Mutating a nanobody against a DUF5615 protein

The surface this nanobody covers is a largely helical patch on a DUF5615 domain-containing protein from a Poribacteria bacterium. It mixes hydrophobic and charged side chains and reaches to the end of the target chain.

Target sequence: MRPRFLLDEDMDPEVRVHLQKKQPKIEVLVIGDPGVPPKSTPDPIILEWIERNNYILVTNNRKTMPGHFENHLKTGGHVPGILIFRKKYAIRPILEMLEIIWAASDAEEYRNKIEYLPL

Starting nanobody: QVQLVESGGGLVQPRGSLRLSCAASGFDIRYAAMSWYRQAPGKEREMVSTIILIIGSTNYSDSVKGRFTISRDNAKNTVYLHMNSLKPEDTAVYYCNAYRPSGNPWGQGTQVTVSS

In silico complex, binder last:
Amino acid sequence: MRPRFLLDEDMDPEVRVHLQKKQPKIEVLVIGDPGVPPKSTPDPIILEWIERNNYILVTNNRKTMPGHFENHLKTGGHVPGILIFRKKYAIRPILEMLEIIWAASDAEEYRNKIEYLPL
Amino acid sequence: QVQLVESGGGLVQPRGSLRLSCAASGFDIRYAAMSWYRQAPGKEREMVSTIILIIGSTNYSDSVKGRFTISRDNAKNTVYLHMNSLKPEDTAVYYCNAYRPSGNPWGQGTQVTVSS
């Protein structure tokens, strides 16, 4: 199963536009879209949403997301996956990293994990 | 110029071991997914192992799990396939491939033959 991405509020929304232009089959949602958590949704609620909907969260939130992730698992939840960029990158490196992950991995590989990009 | 060059193939006895190398040039393997494929005579090319260096993830086909290990040396821009407990059905041409947004090069292949 191919990874499905939810872009957190702190991600440049142009990332989705460019990813889908290059590969229309990539499933990408953005915080604030209809049917997706609205902007300013607390991280614990976002984690519940991705659990129910089977999306991998993509975010720059290196500071507080790891703590929320651990709390979510501790209370019996599961996480489809979280990808955290180690710093703020220009859009092109982000696109390249996400395309490689989508094309070359199975979504299950990210279950209950945070992956910091790049390694 | 983007290029992959495999080496290390040869003739080996059953239960023997072999290490294949894939040296990359023209791009940085840390920003690619690197794979080994193989093709036996009369069969389709099949995936053997993949490493996604961005995250350090590795994956193996069921037929090689526990016997083969993919690894890398970032300083040499090279990936390896360590093959142990070799069987006659492992006989094939082994190809290195890179997945990159800018192009997906293949190596020319290296022959591995497992026979007594």

Numbering is sequential along each chain and follows no antibody scheme. At the start, the binder's CDR2 loop lies against target residues from M97 to L119, while CDR3 meets target K22 and residues from E96 to A103. All structures and outcomes here come from computation, and none is measured in an experiment. Each design is compared with the parent sequence, meaning the best design so far.

1. True or false: P101R would cost the binder some of its binding to the target. True, much of the predicted binding is lost. In CDR3, binder P101 rests against target E96, E99 and I100, with a backbone hydrogen bond to K22. Arginine might seem suited to the glutamates, but it yields no reliable model of the complex, so the cause is unclear.

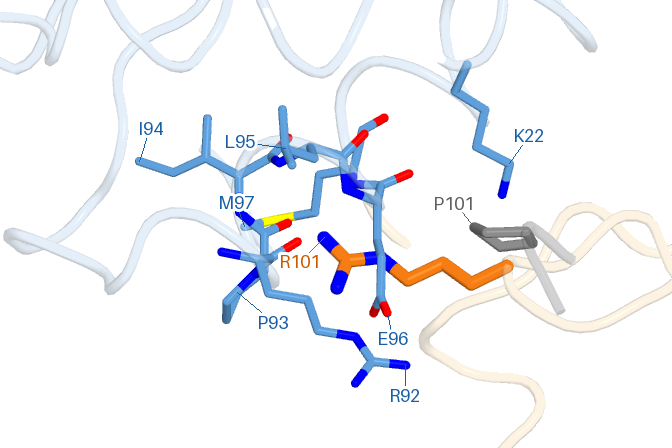
P101R overlaid on the parent pose near target K22, E96 and M97, with the old side chain gray, the new one orange and target residues blue. Here and below, any dashes link polar atoms that lie close in one sampled model; only those that persist from model to model count as bonds in the text.

2. Would you expect Y31F+G56D to destabilise the binder–target complex? Yes, the complex is predicted to be less stable. Binder Y31, in CDR1, only grazes target I100 and P118, and binder G56, in CDR2, grazes target L119. The pair removes a hydroxyl and adds a charge near a hydrophobic residue, but the resulting pose is uncertain and neither mutation can be singled out.

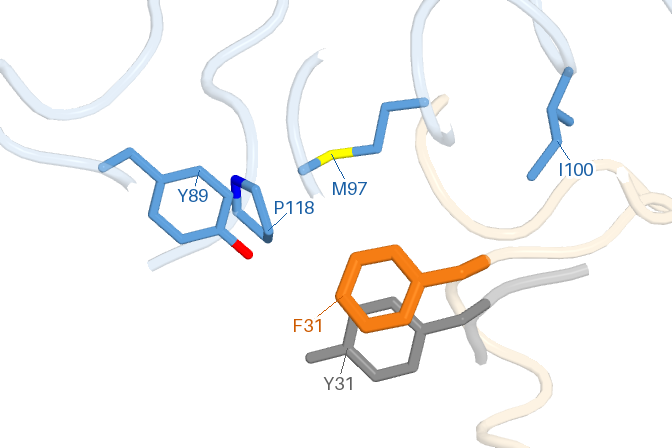
Y31F beside target M97, I100 and P118.

3. Does G56F weaken the interaction between the binder and the target? Yes, it weakens the modelled interaction. Glycine lies at the edge of target L119, and with phenylalanine the binder cannot be placed with confidence. Since both designs that replace this glycine fare worse, the loop may need its small size or backbone freedom.

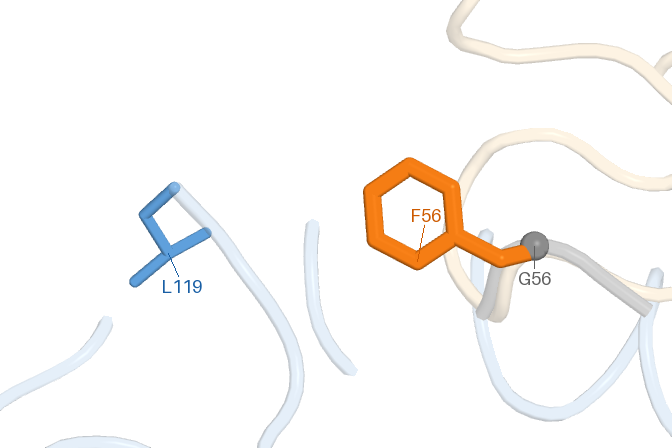
G56F beside target L119.

4. True or false: I52T would boost the binder's affinity for the target. True, predicted affinity goes up, and this design becomes the parent sequence. In CDR2, isoleucine lies against target A104 and S105, whereas threonine meets target E109 and hydrogen bonds to it, a natural pairing of hydroxyl and carboxylate. The binder also shifts: its I54 leaves target M97, I100 and P118, while its R30 and Y31 settle against target L119, with Y31 bonding to that residue's backbone. The gain may reflect both the E109 bond and the new seating.

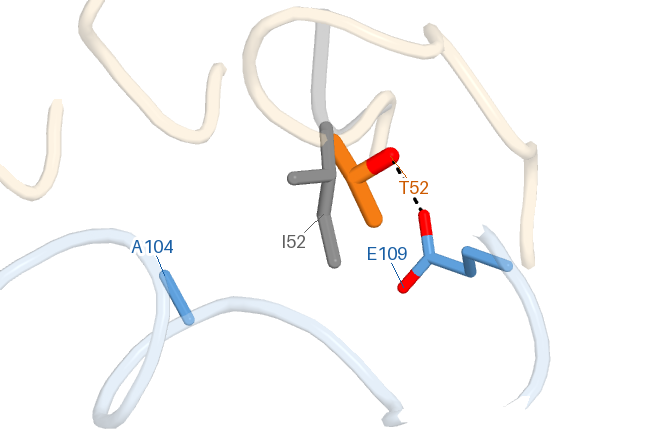
I52T near target A104 and E109, with the earlier binder overlaid on the new pose.

5. True or false: L53V would cost the binder some of its binding. False; it gains predicted binding, and V53 is carried forward. This CDR2 leucine touches target I100, I101 and A104, and valine keeps only I100 and A104. A compact hydrophobic side chain may sit more easily against the helix, though the contacts alone do not explain the gain.

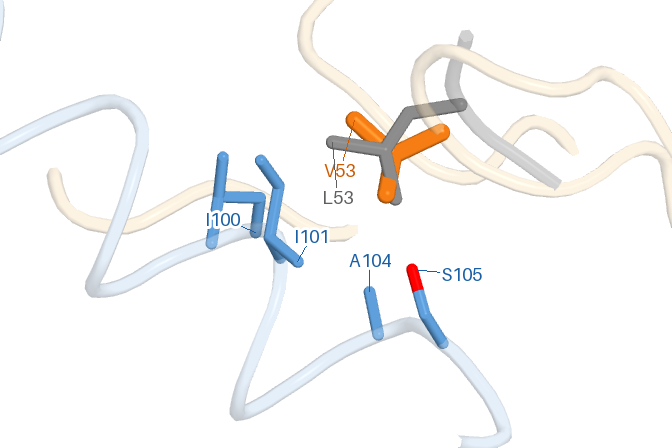
L53V against target I100, I101 and A104.

6. Would you expect T52I to destabilise the complex? Yes, computed stability falls sharply. Restoring isoleucine removes the hydroxyl available to target E109 and leaves no dependable pose, which suggests that the hydrogen bond helps seat the binder.

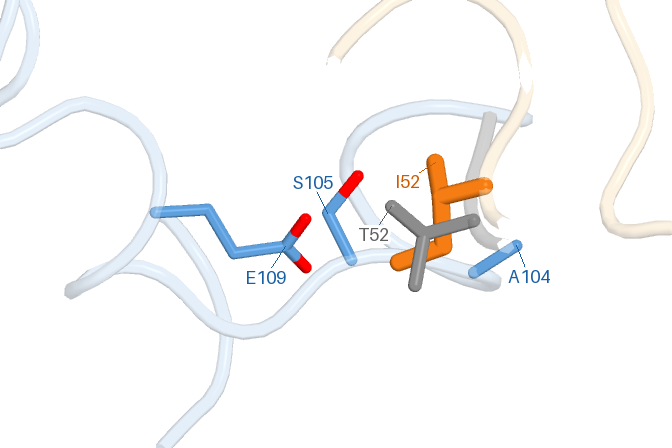
T52I overlaid on the parent pose near target A104, S105 and E109.

7. Does Y99N weaken the interaction? Yes, the predicted interaction is far weaker. The CDR3 tyrosine covers target I100, A103 and A104, while asparagine scarcely reaches the alanines. New contacts from binder V53 to target S105 and binder I54 to target L119 do not compensate. This nonpolar stretch of helix probably needs a broad side chain over it.

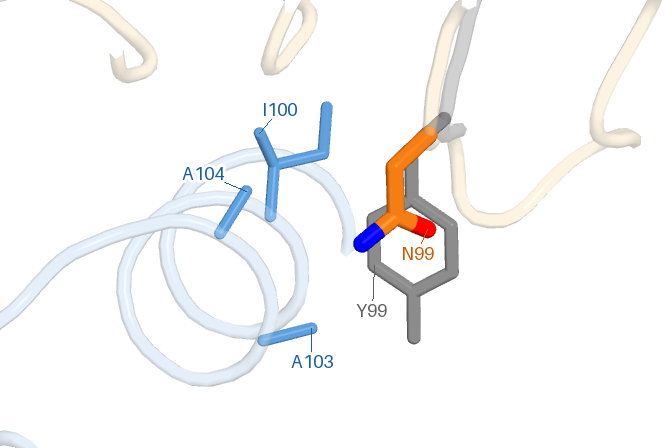
Y99N facing target I100, A103 and A104.

8. True or false: S57T+P101G would boost affinity for the target. True, computed affinity rises, and both mutations join the parent sequence. In CDR2, binder T57 keeps serine's contact and hydrogen bond with target E109. In CDR3, glycine gives up most of proline's contact with target I100. Threonine might steady one loop, or glycine relax the other, but the contacts show no clear cause and neither mutation is tested alone.

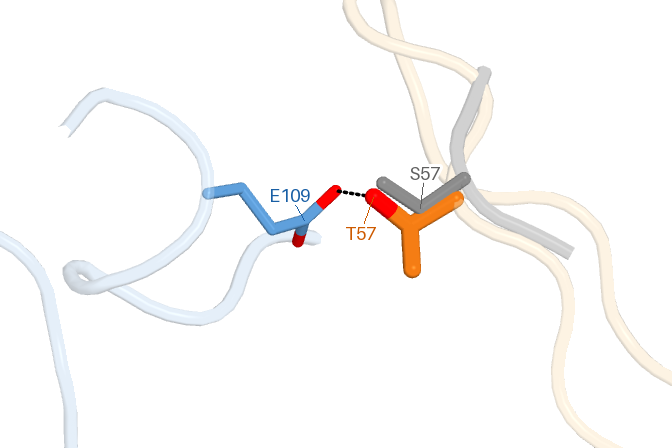
S57T beside target E109.

9. True or false: I55E would cost the binder some of its hold on the target. True, the predicted loss is large. Binder I55, in CDR2, nestles against target E109, Y110 and E115. Glutamate gives no trustworthy pose, plausibly because it replaces hydrophobic packing with a negative charge among acidic neighbours.

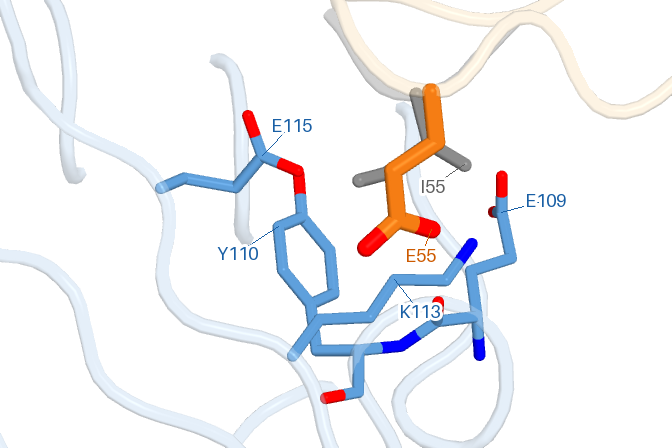
I55E overlaid on the parent pose near target E109, Y110, K113 and E115.

10. Would you expect Y31F alone to destabilise the complex? Yes, the modelled complex is much less stable. Phenylalanine preserves the ring's contacts with target M97 and L119 but cannot hydrogen bond to the L119 backbone. Only the hydroxyl is removed, so that bond is the likely difference.

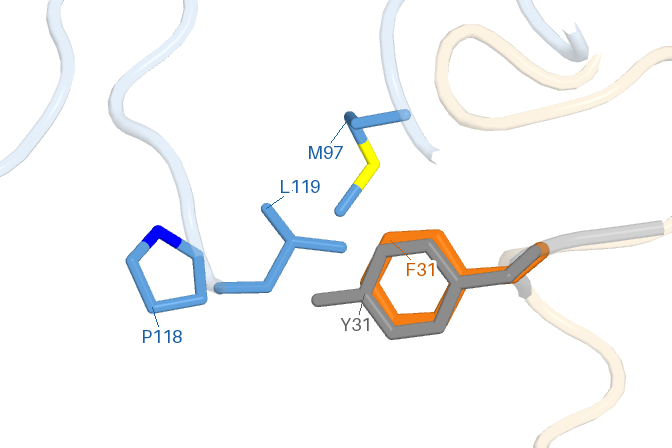
Y31F beside target M97, P118 and L119.

11. Does T52I weaken the interaction now that the binder carries T57 and G101? Yes, it again greatly weakens the predicted interaction. Isoleucine cannot supply threonine's hydrogen bond to target E109, and the binder's placement becomes uncertain. Binder T57 apparently cannot make up for it.

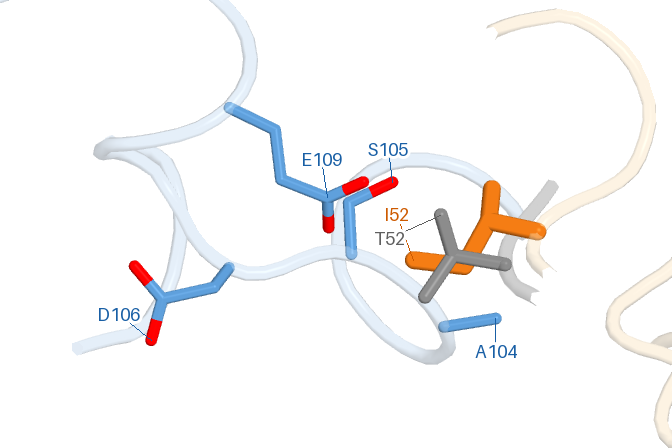
T52I overlaid on the parent pose near target A104, D106 and E109.

12. True or false: R100T would raise the binder's affinity. False; predicted affinity stays about level, and the parent sequence is kept. Arginine and threonine at this CDR3 position both just brush target I100, so the charge and long side chain seem to contribute little.

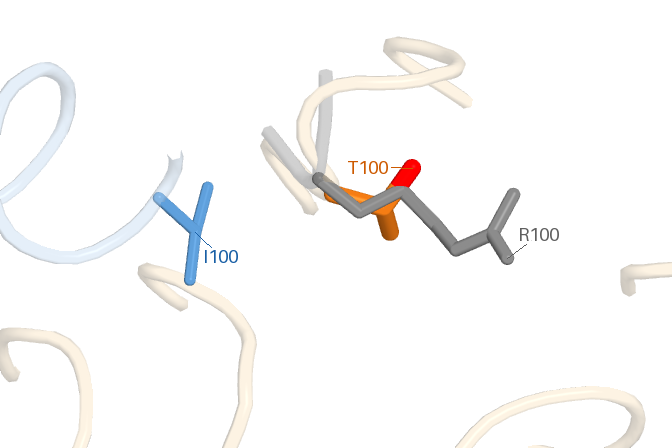
Binder mutation R100T beside target I100.

13. True or false: Y31M+Y99M would cost the binder some binding. True, binding is predicted to drop. Binder M31 still touches target M97 and L119 but lacks the hydrogen bond to the backbone. Binder M99 keeps target A103 and loses I100 and A104. Methionine seems an incomplete substitute for tyrosine, though each mutation's share of the loss is unknown.

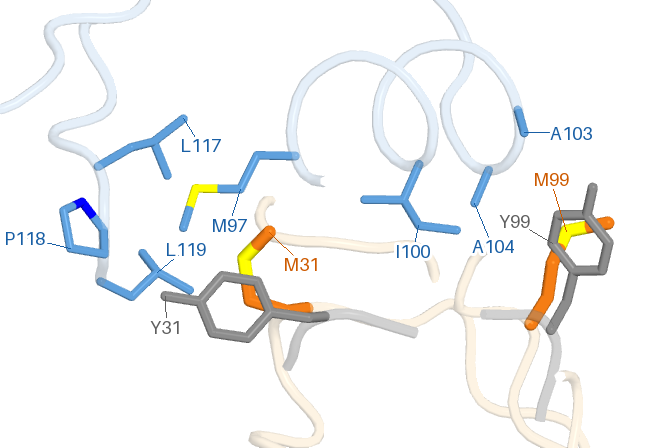
Y31M+Y99M with target M97, I100, A103, A104 and L119.

14. Would you expect T52Q to destabilise the complex? Yes, it is predicted to do so severely. Glutamine can donate hydrogen bonds, yet no convincing pose emerges. It may be too long to meet target E109 as threonine does.

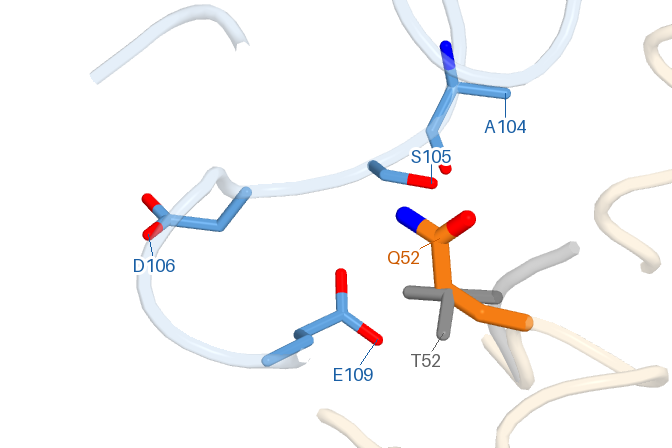
T52Q overlaid on the parent pose near target A104, S105 and E109.

15. Does R100L weaken the interaction? No, the computed interaction is essentially unaffected, and the binder keeps R100. Leucine, like arginine, makes only glancing contact with target I100, so its hydrophobic surface probably goes unused.

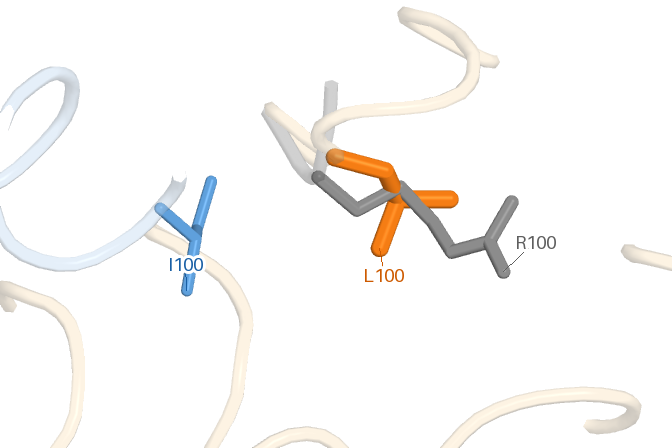
Binder mutation R100L beside target I100.

16. True or false: T52A would boost affinity. False; predicted affinity falls steeply. Alanine loses the hydrogen bond and hardly reaches target A104 or E109, and a new contact between binder I55 and target K113 does not offset this. Small size alone is apparently not enough at this position.

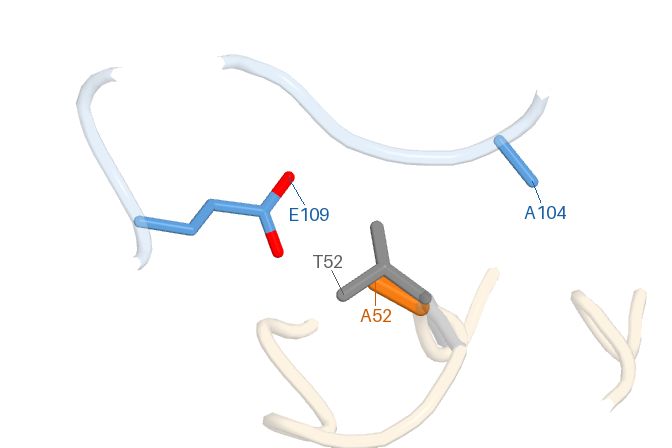
T52A near target A104 and E109.

17. True or false: R30S+I54E would cost the binder some of its binding. True, modelled binding drops heavily, with no reliable pose. In the parent sequence, R30 in CDR1 leans on target L119, and I54 in CDR2 on target I101 and E115. Serine may be too short, and the new glutamate may repel target E115, but the two effects cannot be separated.

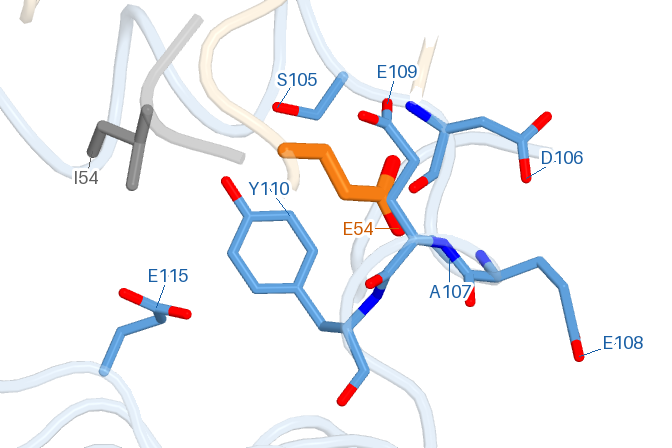
I54E overlaid on the parent pose near target E109, Y110 and E115.

18. Would you expect T52N to destabilise the complex? Yes, predicted stability is far lower, and the pose is unresolved. Asparagine is polar and closer to threonine in size than glutamine is, but its flat amide presents hydrogens differently. The bond to target E109 seems to depend on geometry as well as polarity.

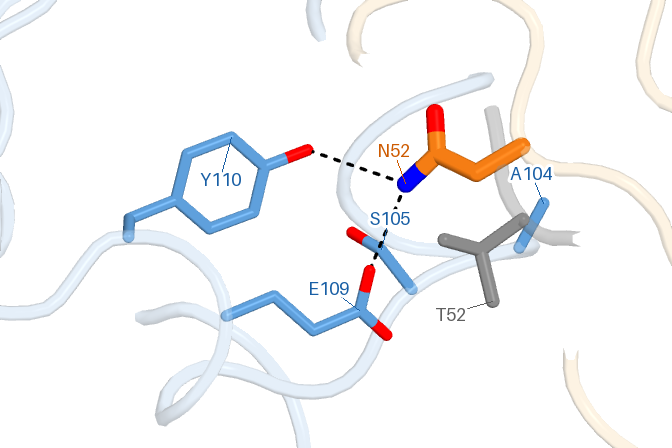
T52N overlaid on the parent pose near target A104, E109 and Y110.

19. Does A33W+R100W weaken the interaction? Yes, the computed interaction is much weaker. Light contacts become fuller ones, with binder W33 in CDR1 against target A104 and binder W100 against target I100. However, binder Y99 loses its own contact with target I100. One or both bulky rings may crowd out better packing.

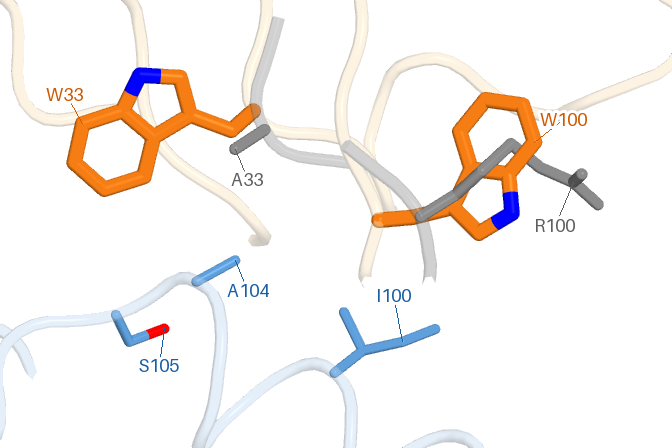
A33W+R100W near target I100, A104 and S105.

The best design overall is design 8, which carries I52T+L53V+S57T+P101G. It is predicted to bind far better than the starting nanobody, and its interface is modelled with confidence.

Final sequence: QVQLVESGGGLVQPRGSLRLSCAASGFDIRYAAMSWYRQAPGKEREMVSTITVIIGTTNYSDSVKGRFTISRDNAKNTVYLHMNSLKPEDTAVYYCNAYRGSGNPWGQGTQVTVSS

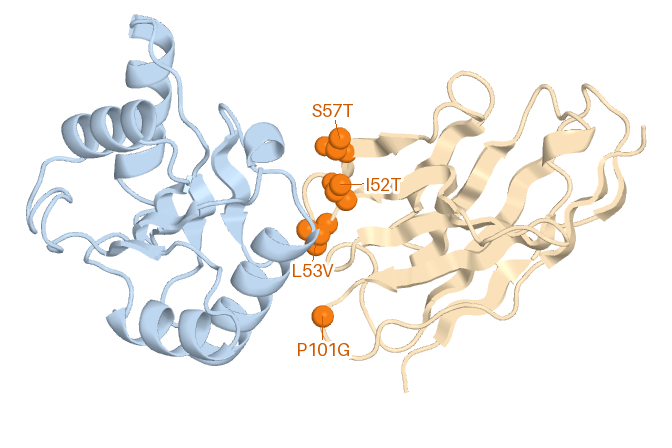
The final complex, with the target pale blue, the binder pale orange and the side chains that differ from the start as orange spheres.

Against this target, the predictions favor precisely placed hydroxyls around a hydrophobic centre. Binder T52 and T57 both hydrogen bond to target E109, and at position 52 threonine far outperforms isoleucine, alanine, asparagine and glutamine in the final sequence. Binder position 31 favors tyrosine, whose hydroxyl reaches the backbone of target L119, a residue that binder R30 also touches. The ring of binder Y99 and the compact V53 cover the target helix around I100 and A104, while binder I54 and I55 extend the packing across target I101, E109, Y110 and E115.

The predictions argue against glutamate at binder position 55, a small polar residue at 99 and, in the starting design, phenylalanine at 56 or arginine at 101. Acidic residues at binder positions 54 and 56 and tryptophans at 33 and 100 are also suspect, though they appear only in paired mutations. Binder position 100 accepts threonine or leucine with little predicted change.